# Side-chain swaps in a minibinder against Cse2

The target was the CRISPR-associated protein Cse2.

Target sequence: MEGKRNLLFSSDPKARQVLYEWWSGLDMSRGDRAALRHCHDVNEVVFTPSFHRLRKDLLGEFYVNPESLAAVAGVLSHVKNNDTGSDFAVQMATPSSGSSNARVSGLRFRRLLIIEDRRELFTSMIRTVRLLDGTANIFDLAYSIYWWNEFTKKRWASDYYTKSPTEN

Starting binder sequence: LTPAQEQHRAQIQEVMRRILKAYNKAMREFRASRPGSEEAINAGDEAAFYARFYQLDEEELARV

Folding the sequences together gives this model.
Amino acid sequence: MEGKRNLLFSSDPKARQVLYEWWSGLDMSRGDRAALRHCHDVNEVVFTPSFHRLRKDLLGEFYVNPESLAAVAGVLSHVKNNDTGSDFAVQMATPSSGSSNARVSGLRFRRLLIIEDRRELFTSMIRTVRLLDGTANIFDLAYSIYWWNEFTKKRWASDYYTKSPTEN
Amino acid sequence: LTPAQEQHRAQIQEVMRRILKAYNKAMREFRASRPGSEEAINAGDEAAFYARFYQLDEEELARV
């Protein structure tokens, strides 16, 4: 265990490399993405081969909480396009072409931020990714799901309300 | 109110109740902390954060 570090998907170059290779590789193996997308909760994700492949690639260098990592894997299987142009809360607040409203409304955003239960978070995060048409910054999203705490929620609120055209 | 408006109001009220619960938890931590400590400052900041969210939803409710 000596020499391992915390899993910081947003900033750690090795964690980012492993995540990107894993995510982009989901379509290389028949059925890997589909198996993850069929999971209704984190407990089902831990039985998928692709989750264990991700976990194995991280265990040598990182402390890994399996429940948190499974939530990351399950949600990211719904991401079709990795957009690193901005962080996820900015993406939620950015209007679609031809619209003056945030893609995720203020009420939907506030409902998401007050979630404490890991199972509810899993379901709600997948729904949010789908509202953005499967487009997300996978690094910021993975970090945020893995470390869903008050620091992350405050950062998301700052990003969302700085970008959003309105508060609703 | 229309049925759609009633459902929208109910959704806002549900979110407000959950925000209030989080606010009350933060205030309990604040009151339990030594005045001026790092713990008290962090809990007070957290309570202010949720108080602002509650206010935003009060404004949204008033517009329905």

All structures and binding outcomes described here were computed, and none was measured experimentally.

## p.Asp57Leu/p.Glu60Phe

The starting binder served as the first reference. On its helix 2, Asp57 and Glu60 both formed salt bridges with target Arg110. Making both hydrophobic gave a predicted loss. No reliable pose emerged, but the swaps probably left the arginine without a countercharge.

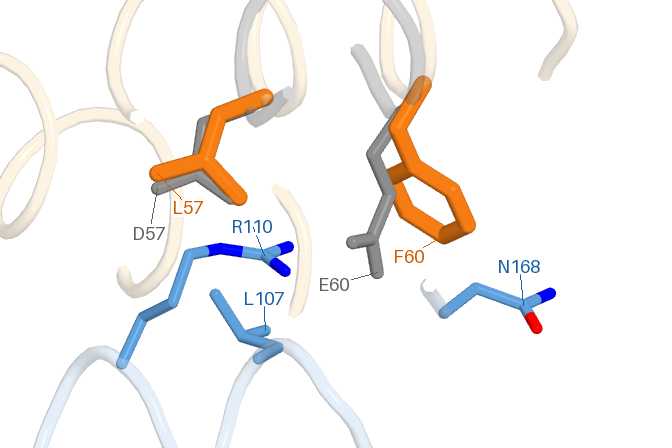
Binder p.Asp57Leu/p.Glu60Phe overlaid on the reference pose near target Leu107 and Arg110, with old side chains gray, new ones orange and target residues blue. In every panel, a dashed line is a polar contact in that particular model; a bond that most other predictions lack is treated as absent in the text.

## p.Arg18Trp

Binder Arg18, on helix 1, lay against target Ile114 and paired with target Glu120. The tryptophan design ranked lower. Its placement was uncertain, though an indole could not have kept the salt bridge.

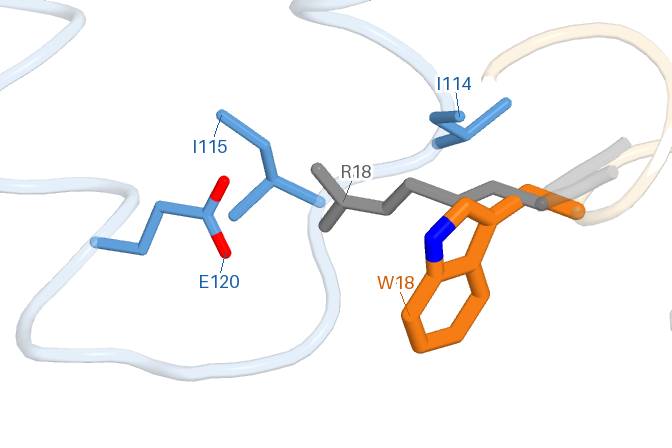
Binder p.Arg18Trp beside target Ile114, Ile115 and Glu120.

## p.His8Ile/p.Arg52Tyr

His8 on binder helix 1 grazed target Leu107, while Arg52 on helix 2 formed a salt bridge with target Glu167. Together, the swaps were expected to hurt. The new contacts were unresolved; losing the charge pair may have mattered, but neither swap was tested alone.

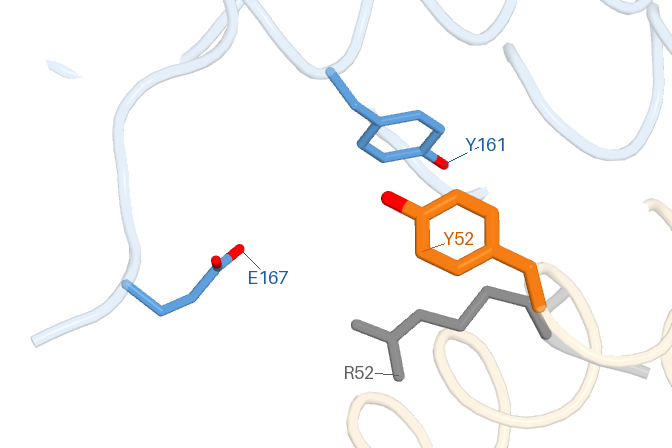
Binder p.Arg52Tyr with target Tyr161 and Glu167.

## p.Phe53Tyr

Phe53, on binder helix 2, nestled among target Arg110, Leu113, Ala157 and Tyr161. Tyrosine made a poorer predicted binder, with no dependable pose. Its hydroxyl may have been costly to bury in this largely nonpolar site.

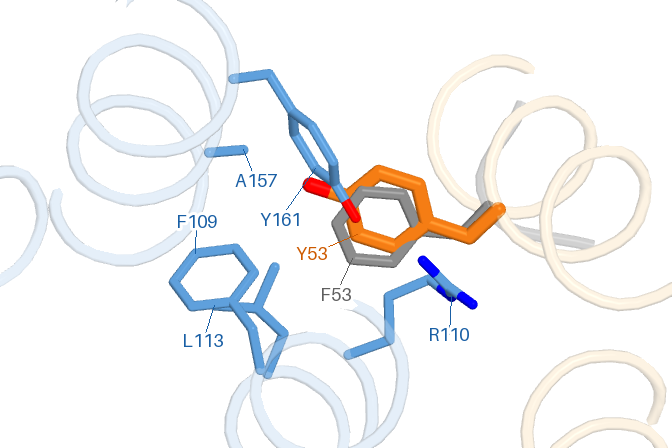
Binder p.Phe53Tyr among target Arg110, Leu113, Ala157 and Tyr161.

## p.Asp57Leu

Binder Asp57, which rested against target Arg110 in a salt bridge, became leucine while binder Glu60 stayed. This design was predicted to bind more weakly. Although its geometry was unclear, the result suggested that Glu60 alone could not make up for the missing carboxylate.

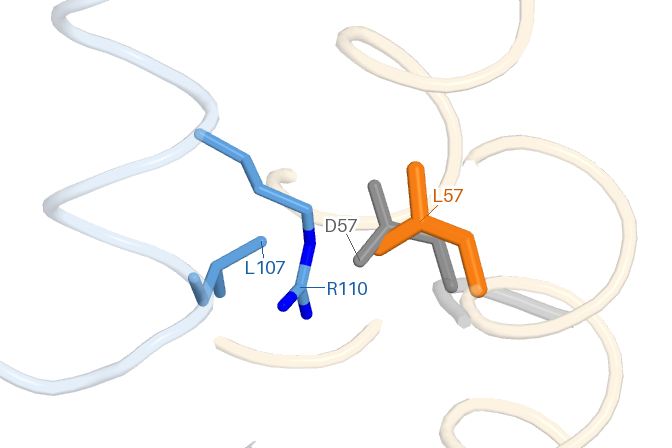
Binder p.Asp57Leu superimposed on the reference pose near target Leu107 and Arg110.

## p.Phe53Lys

Lysine replaced the binder ring that contacted target Arg110, Leu113, Ala157 and Tyr161. The design ranked lower and could not be placed reliably. A positive charge was probably ill suited to nonpolar surroundings beside an arginine.

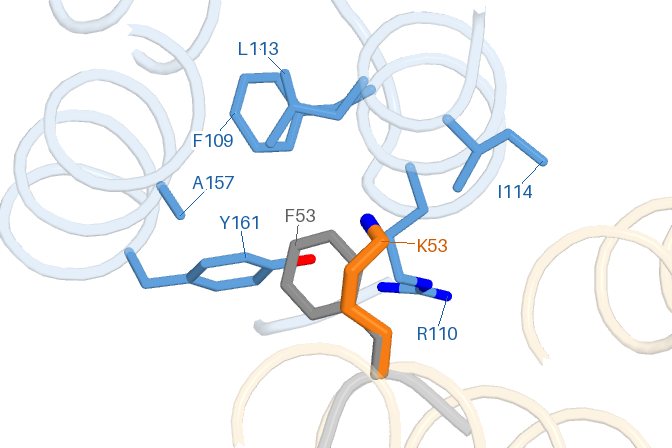
Binder p.Phe53Lys laid onto the reference pose among target Arg110, Leu113, Ala157 and Tyr161.

## p.Asp57Trp

Binder Asp57, an acidic partner of target Arg110, was exchanged for tryptophan. A predicted loss followed, without a trustworthy pose. As with leucine, hydrophobic surface seemed a poor substitute for the charge pair.

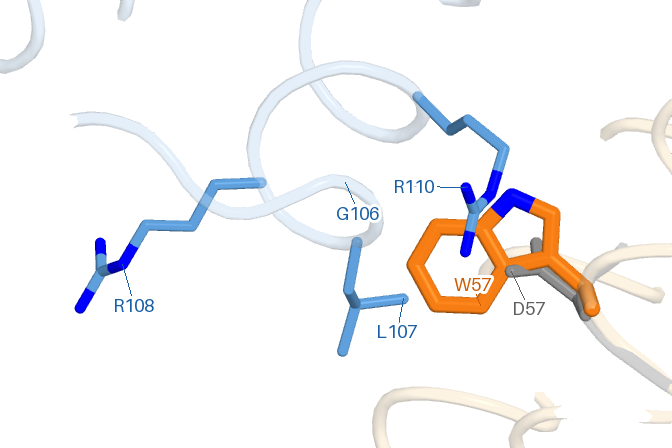
Binder p.Asp57Trp overlaid on the reference pose by target Leu107, Arg108 and Arg110.

## p.Asp45Ser

Asp45, on binder helix 2, made only glancing contact with target Lys154. The serine design ranked higher and became the reference. Ser45 formed a hydrogen bond with that lysine, suggesting that a small, well-placed hydroxyl was worth more than an acid that never formed a steady salt bridge.

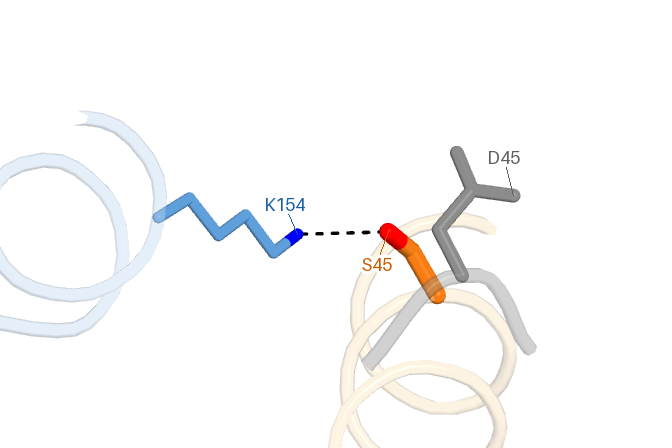
Binder p.Asp45Ser next to target Lys154.

## p.Arg18Tyr

Tyrosine took the place of binder Arg18, which touched target Ile114 and bridged to target Glu120. The predicted loss was large, and the new contacts were uncertain. Both aromatic swaps here pointed to a need for arginine's combination of flexible stem and charged tip.

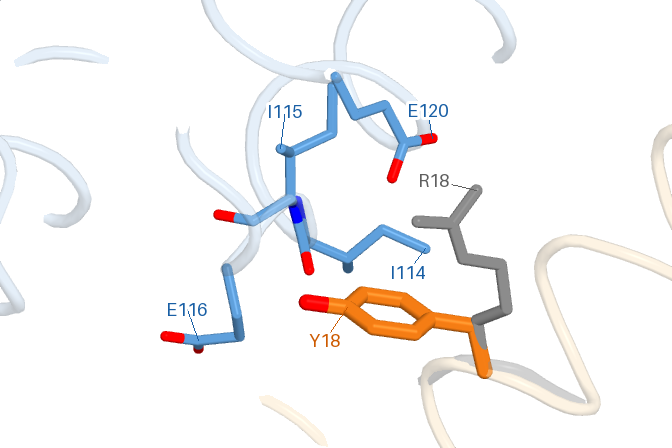
Binder p.Arg18Tyr set on the reference pose near target Ile114 and Glu120.

## p.Ile19Thr/p.Gly44Ala/p.Phe53Ile/p.Asp57Leu

On binder helix 1, Ile19 brushed target Ile114. On helix 2, Gly44 had no steady partner, Phe53 occupied the site around target Leu113, and Asp57 paired with target Arg110. The combination was a poorer predicted binder with no settled pose. It included p.Asp57Leu, already unfavorable alone, but the individual effects could not be separated.

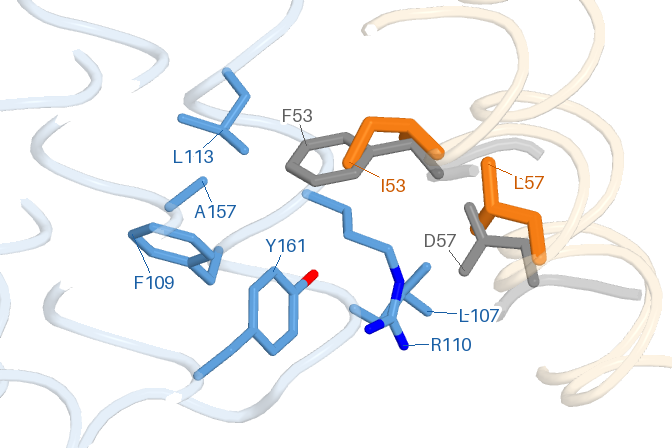
Binder p.Phe53Ile/p.Asp57Leu with target Leu107, Arg110, Leu113 and Tyr161.

## p.Phe49His

Phe49, on binder helix 2, lay across target Lys154 and Ala157. With histidine, the design was predicted to bind much more weakly. No clear pose was obtained; the smaller, more polar ring presumably covered the alanine and the lysine's hydrocarbon stem less well.

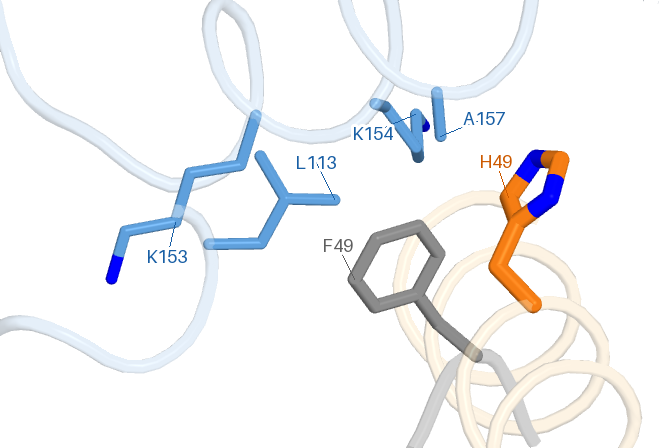
Binder p.Phe49His facing target Lys153, Lys154 and Ala157.

## p.Tyr50Lys

Tyr50, also on binder helix 2, was hydrogen-bonded to target Glu150. The lysine design ranked far lower, and its binding mode was undefined. Lysine could in principle pair with glutamate, so the ring's bulk or the hydroxyl's position probably mattered.

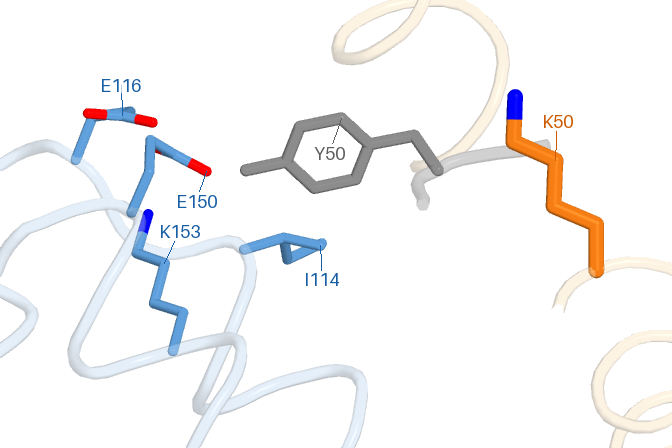
Binder p.Tyr50Lys superimposed on the reference pose near target Ile114, Glu116, Glu150 and Lys153.

## p.Phe53Leu

Binder Phe53, seated against target Arg110, Leu113, Ala157 and Tyr161, was changed to leucine. The swap brought a large predicted gain and was carried forward. Leu53 kept only the Arg110 and Leu113 contacts, but binder Val15 now reached target Arg110, and binder Phe49 reached target Lys153. A smaller nonpolar side chain may have let both helices settle more closely.

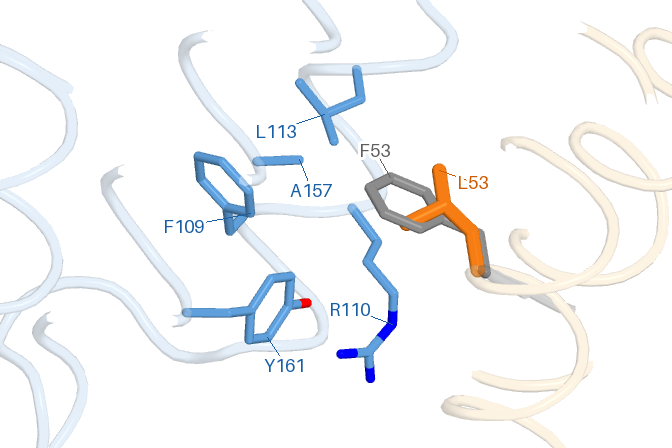
Binder p.Phe53Leu among target Arg110, Leu113, Ala157 and Tyr161.

## p.Phe49Tyr/p.Glu59Met

On binder helix 2, Phe49 covered target Lys153, Lys154 and Ala157, whereas Glu59 scarcely met target Asn168. The double swap made a much poorer predicted binder that lacked a reliable pose. Added ring polarity at position 49 would fit the histidine result, although the methionine could also have contributed.

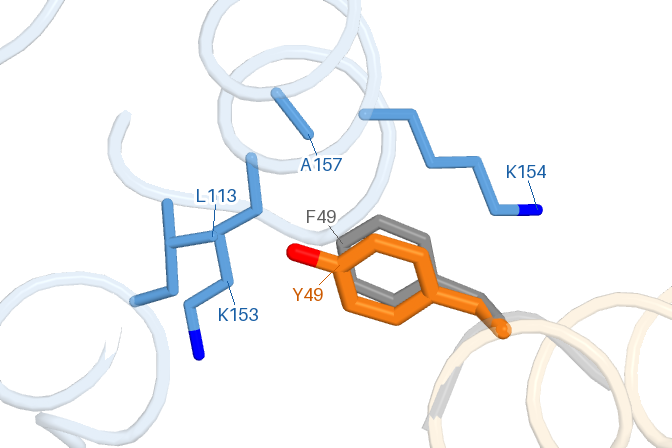
Binder p.Phe49Tyr laid onto the reference pose by target Lys153, Lys154 and Ala157.

## p.Gln11Phe

Gln11, on binder helix 1, lightly touched target Leu107 and Arg111. Phenylalanine was expected to hurt. The ring made fuller contact with both residues, so the contacts did not explain the result.

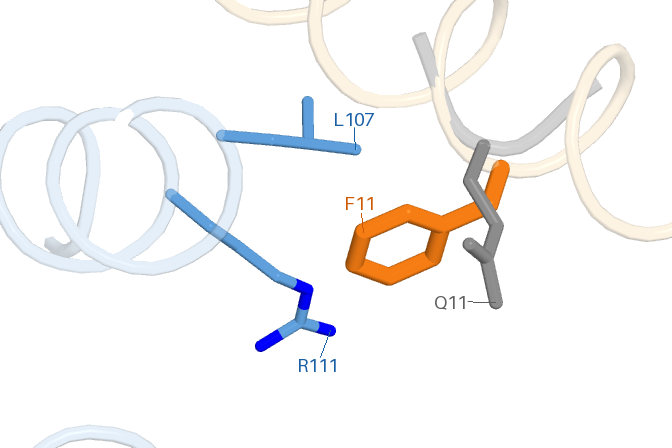
Binder p.Gln11Phe beside target Leu107 and Arg111.

## p.Gln11Arg/p.Leu53Phe

Binder Gln11 skimmed target Leu107 and Arg111, and binder Leu53 rested on target Arg110 and Leu113. With both swapped, the design ranked far lower and had no dependable placement. Restoring phenylalanine undid a large predicted gain, and the new arginine may also have been repelled by target Arg111.

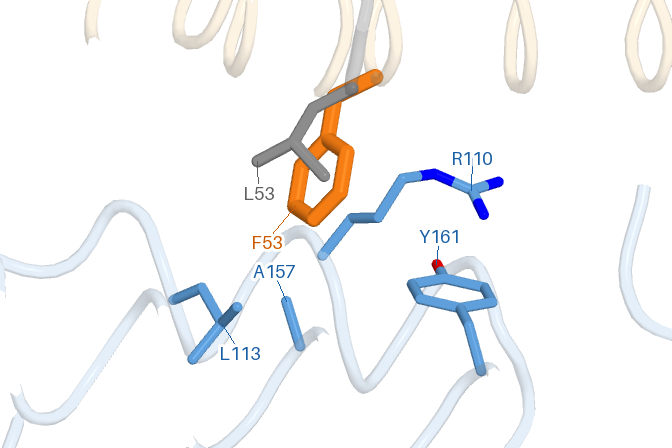
Binder p.Leu53Phe with target Arg110, Leu113, Ala157 and Tyr161.

## p.Gln11Glu/p.Ile19Thr

On binder helix 1, Gln11 sat at the fringe of target Leu107 and Arg111, and Ile19 now leaned on target Ile114. This design was predicted to bind more tightly and became the reference. Both new residues kept those contacts, while binder Val15 lost touch with target Arg110, leaving no evident structural explanation. Longer-range attraction between Glu11 and target Arg111 was one possibility, but neither swap was isolated.

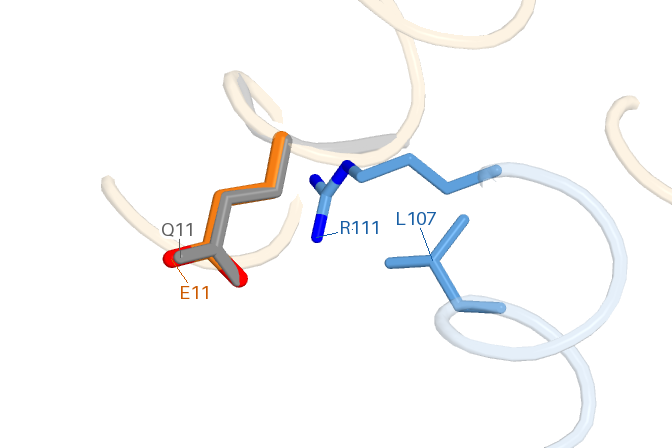
Binder p.Gln11Glu near target Leu107 and Arg111.

## p.Glu11Asp/p.Ala22Leu/p.Glu46Leu/p.Leu53Ile

On binder helix 1, Glu11 grazed target Leu107 and Arg111, and Ala22 had no lasting contact. On helix 2, Glu46 pressed against the like-charged target Glu150, and Leu53 met target Arg110 and Leu113. The four swaps gave a predicted gain and were all retained.

Leu22 reached target Ile114 and Glu116, and Leu46 lay against target Glu150 without a competing charge. Asp11 and Ile53 kept their predecessors' contacts. Added packing and relief of repulsion were plausible causes, though no single swap could be credited.

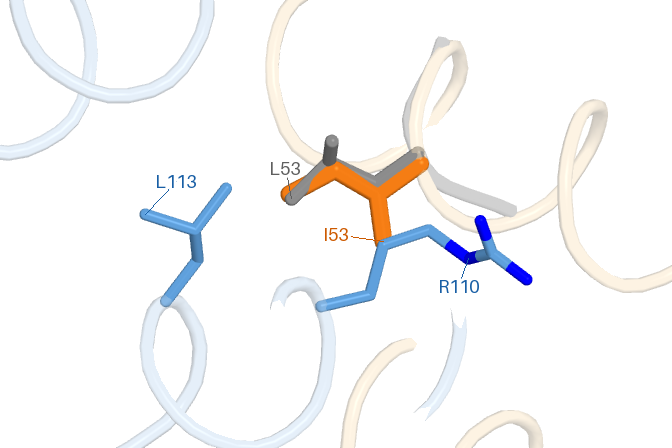
Binder p.Leu53Ile against target Arg110 and Leu113.

## p.Ile12Val/p.Tyr50Phe

Ile12, on binder helix 1, contacted target Leu107. Binder Tyr50 by now lay on target Ile114 and formed hydrogen bonds with target Glu116 and Lys153. Trimming both side chains gave a predicted loss. Val12 still met Leu107, but Phe50 lacked the hydrogen bonds and only brushed target Leu113 and Ile114. The missing hydroxyl seemed the likelier cause, although it was not removed alone.

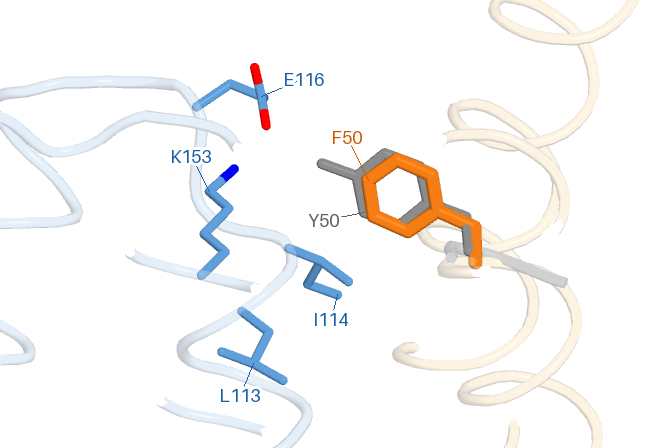
Binder p.Tyr50Phe with target Leu113, Ile114, Glu116 and Lys153.

## p.Gln11Asp/p.Ile19Thr/p.Ala22Leu/p.Asp45Ser/p.Glu46Leu/p.Phe53Ile

The best design overall differed from the starting binder by these six swaps. It ranked far higher than the start, and its interface was modelled with confidence.

Final binder sequence: LTPAQEQHRADIQEVMRRTLKLYNKAMREFRASRPGSEEAINAGSLAAFYARIYQLDEEELARV

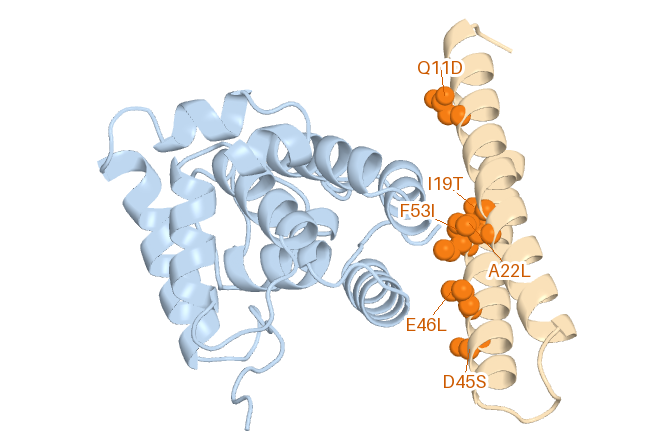
The whole final complex, with the target pale blue, the binder pale orange and side chains that differ from the start as orange spheres.

On binder helix 1, the predictions favored nonpolar Ile12, Val15 and Leu22 along the target surface from Leu107 to Ile114, with Arg18 bridging to target Glu120. On helix 2, they favored Phe49 over target Lys153, Lys154 and Ala157, and an aliphatic leucine or isoleucine at position 53 against target Arg110 and Leu113. Binder Leu56 covered target Arg110 and Tyr161, while the binder acids Asp57 and Glu60 paired with that arginine.

Hydroxyls supplied further polar anchors: binder Ser45 bonded to target Glu150 and Lys154, and binder Tyr50 to target Glu116 and Lys153. An acid at binder position 11, threonine at 19 and leucines at 22 and 46 were supported only in combination.

The predictions disfavored aromatics at binder positions 11, 18 and 53, lysine at 50 or 53, a more polar ring at 49, and hydrophobic replacements for Asp57.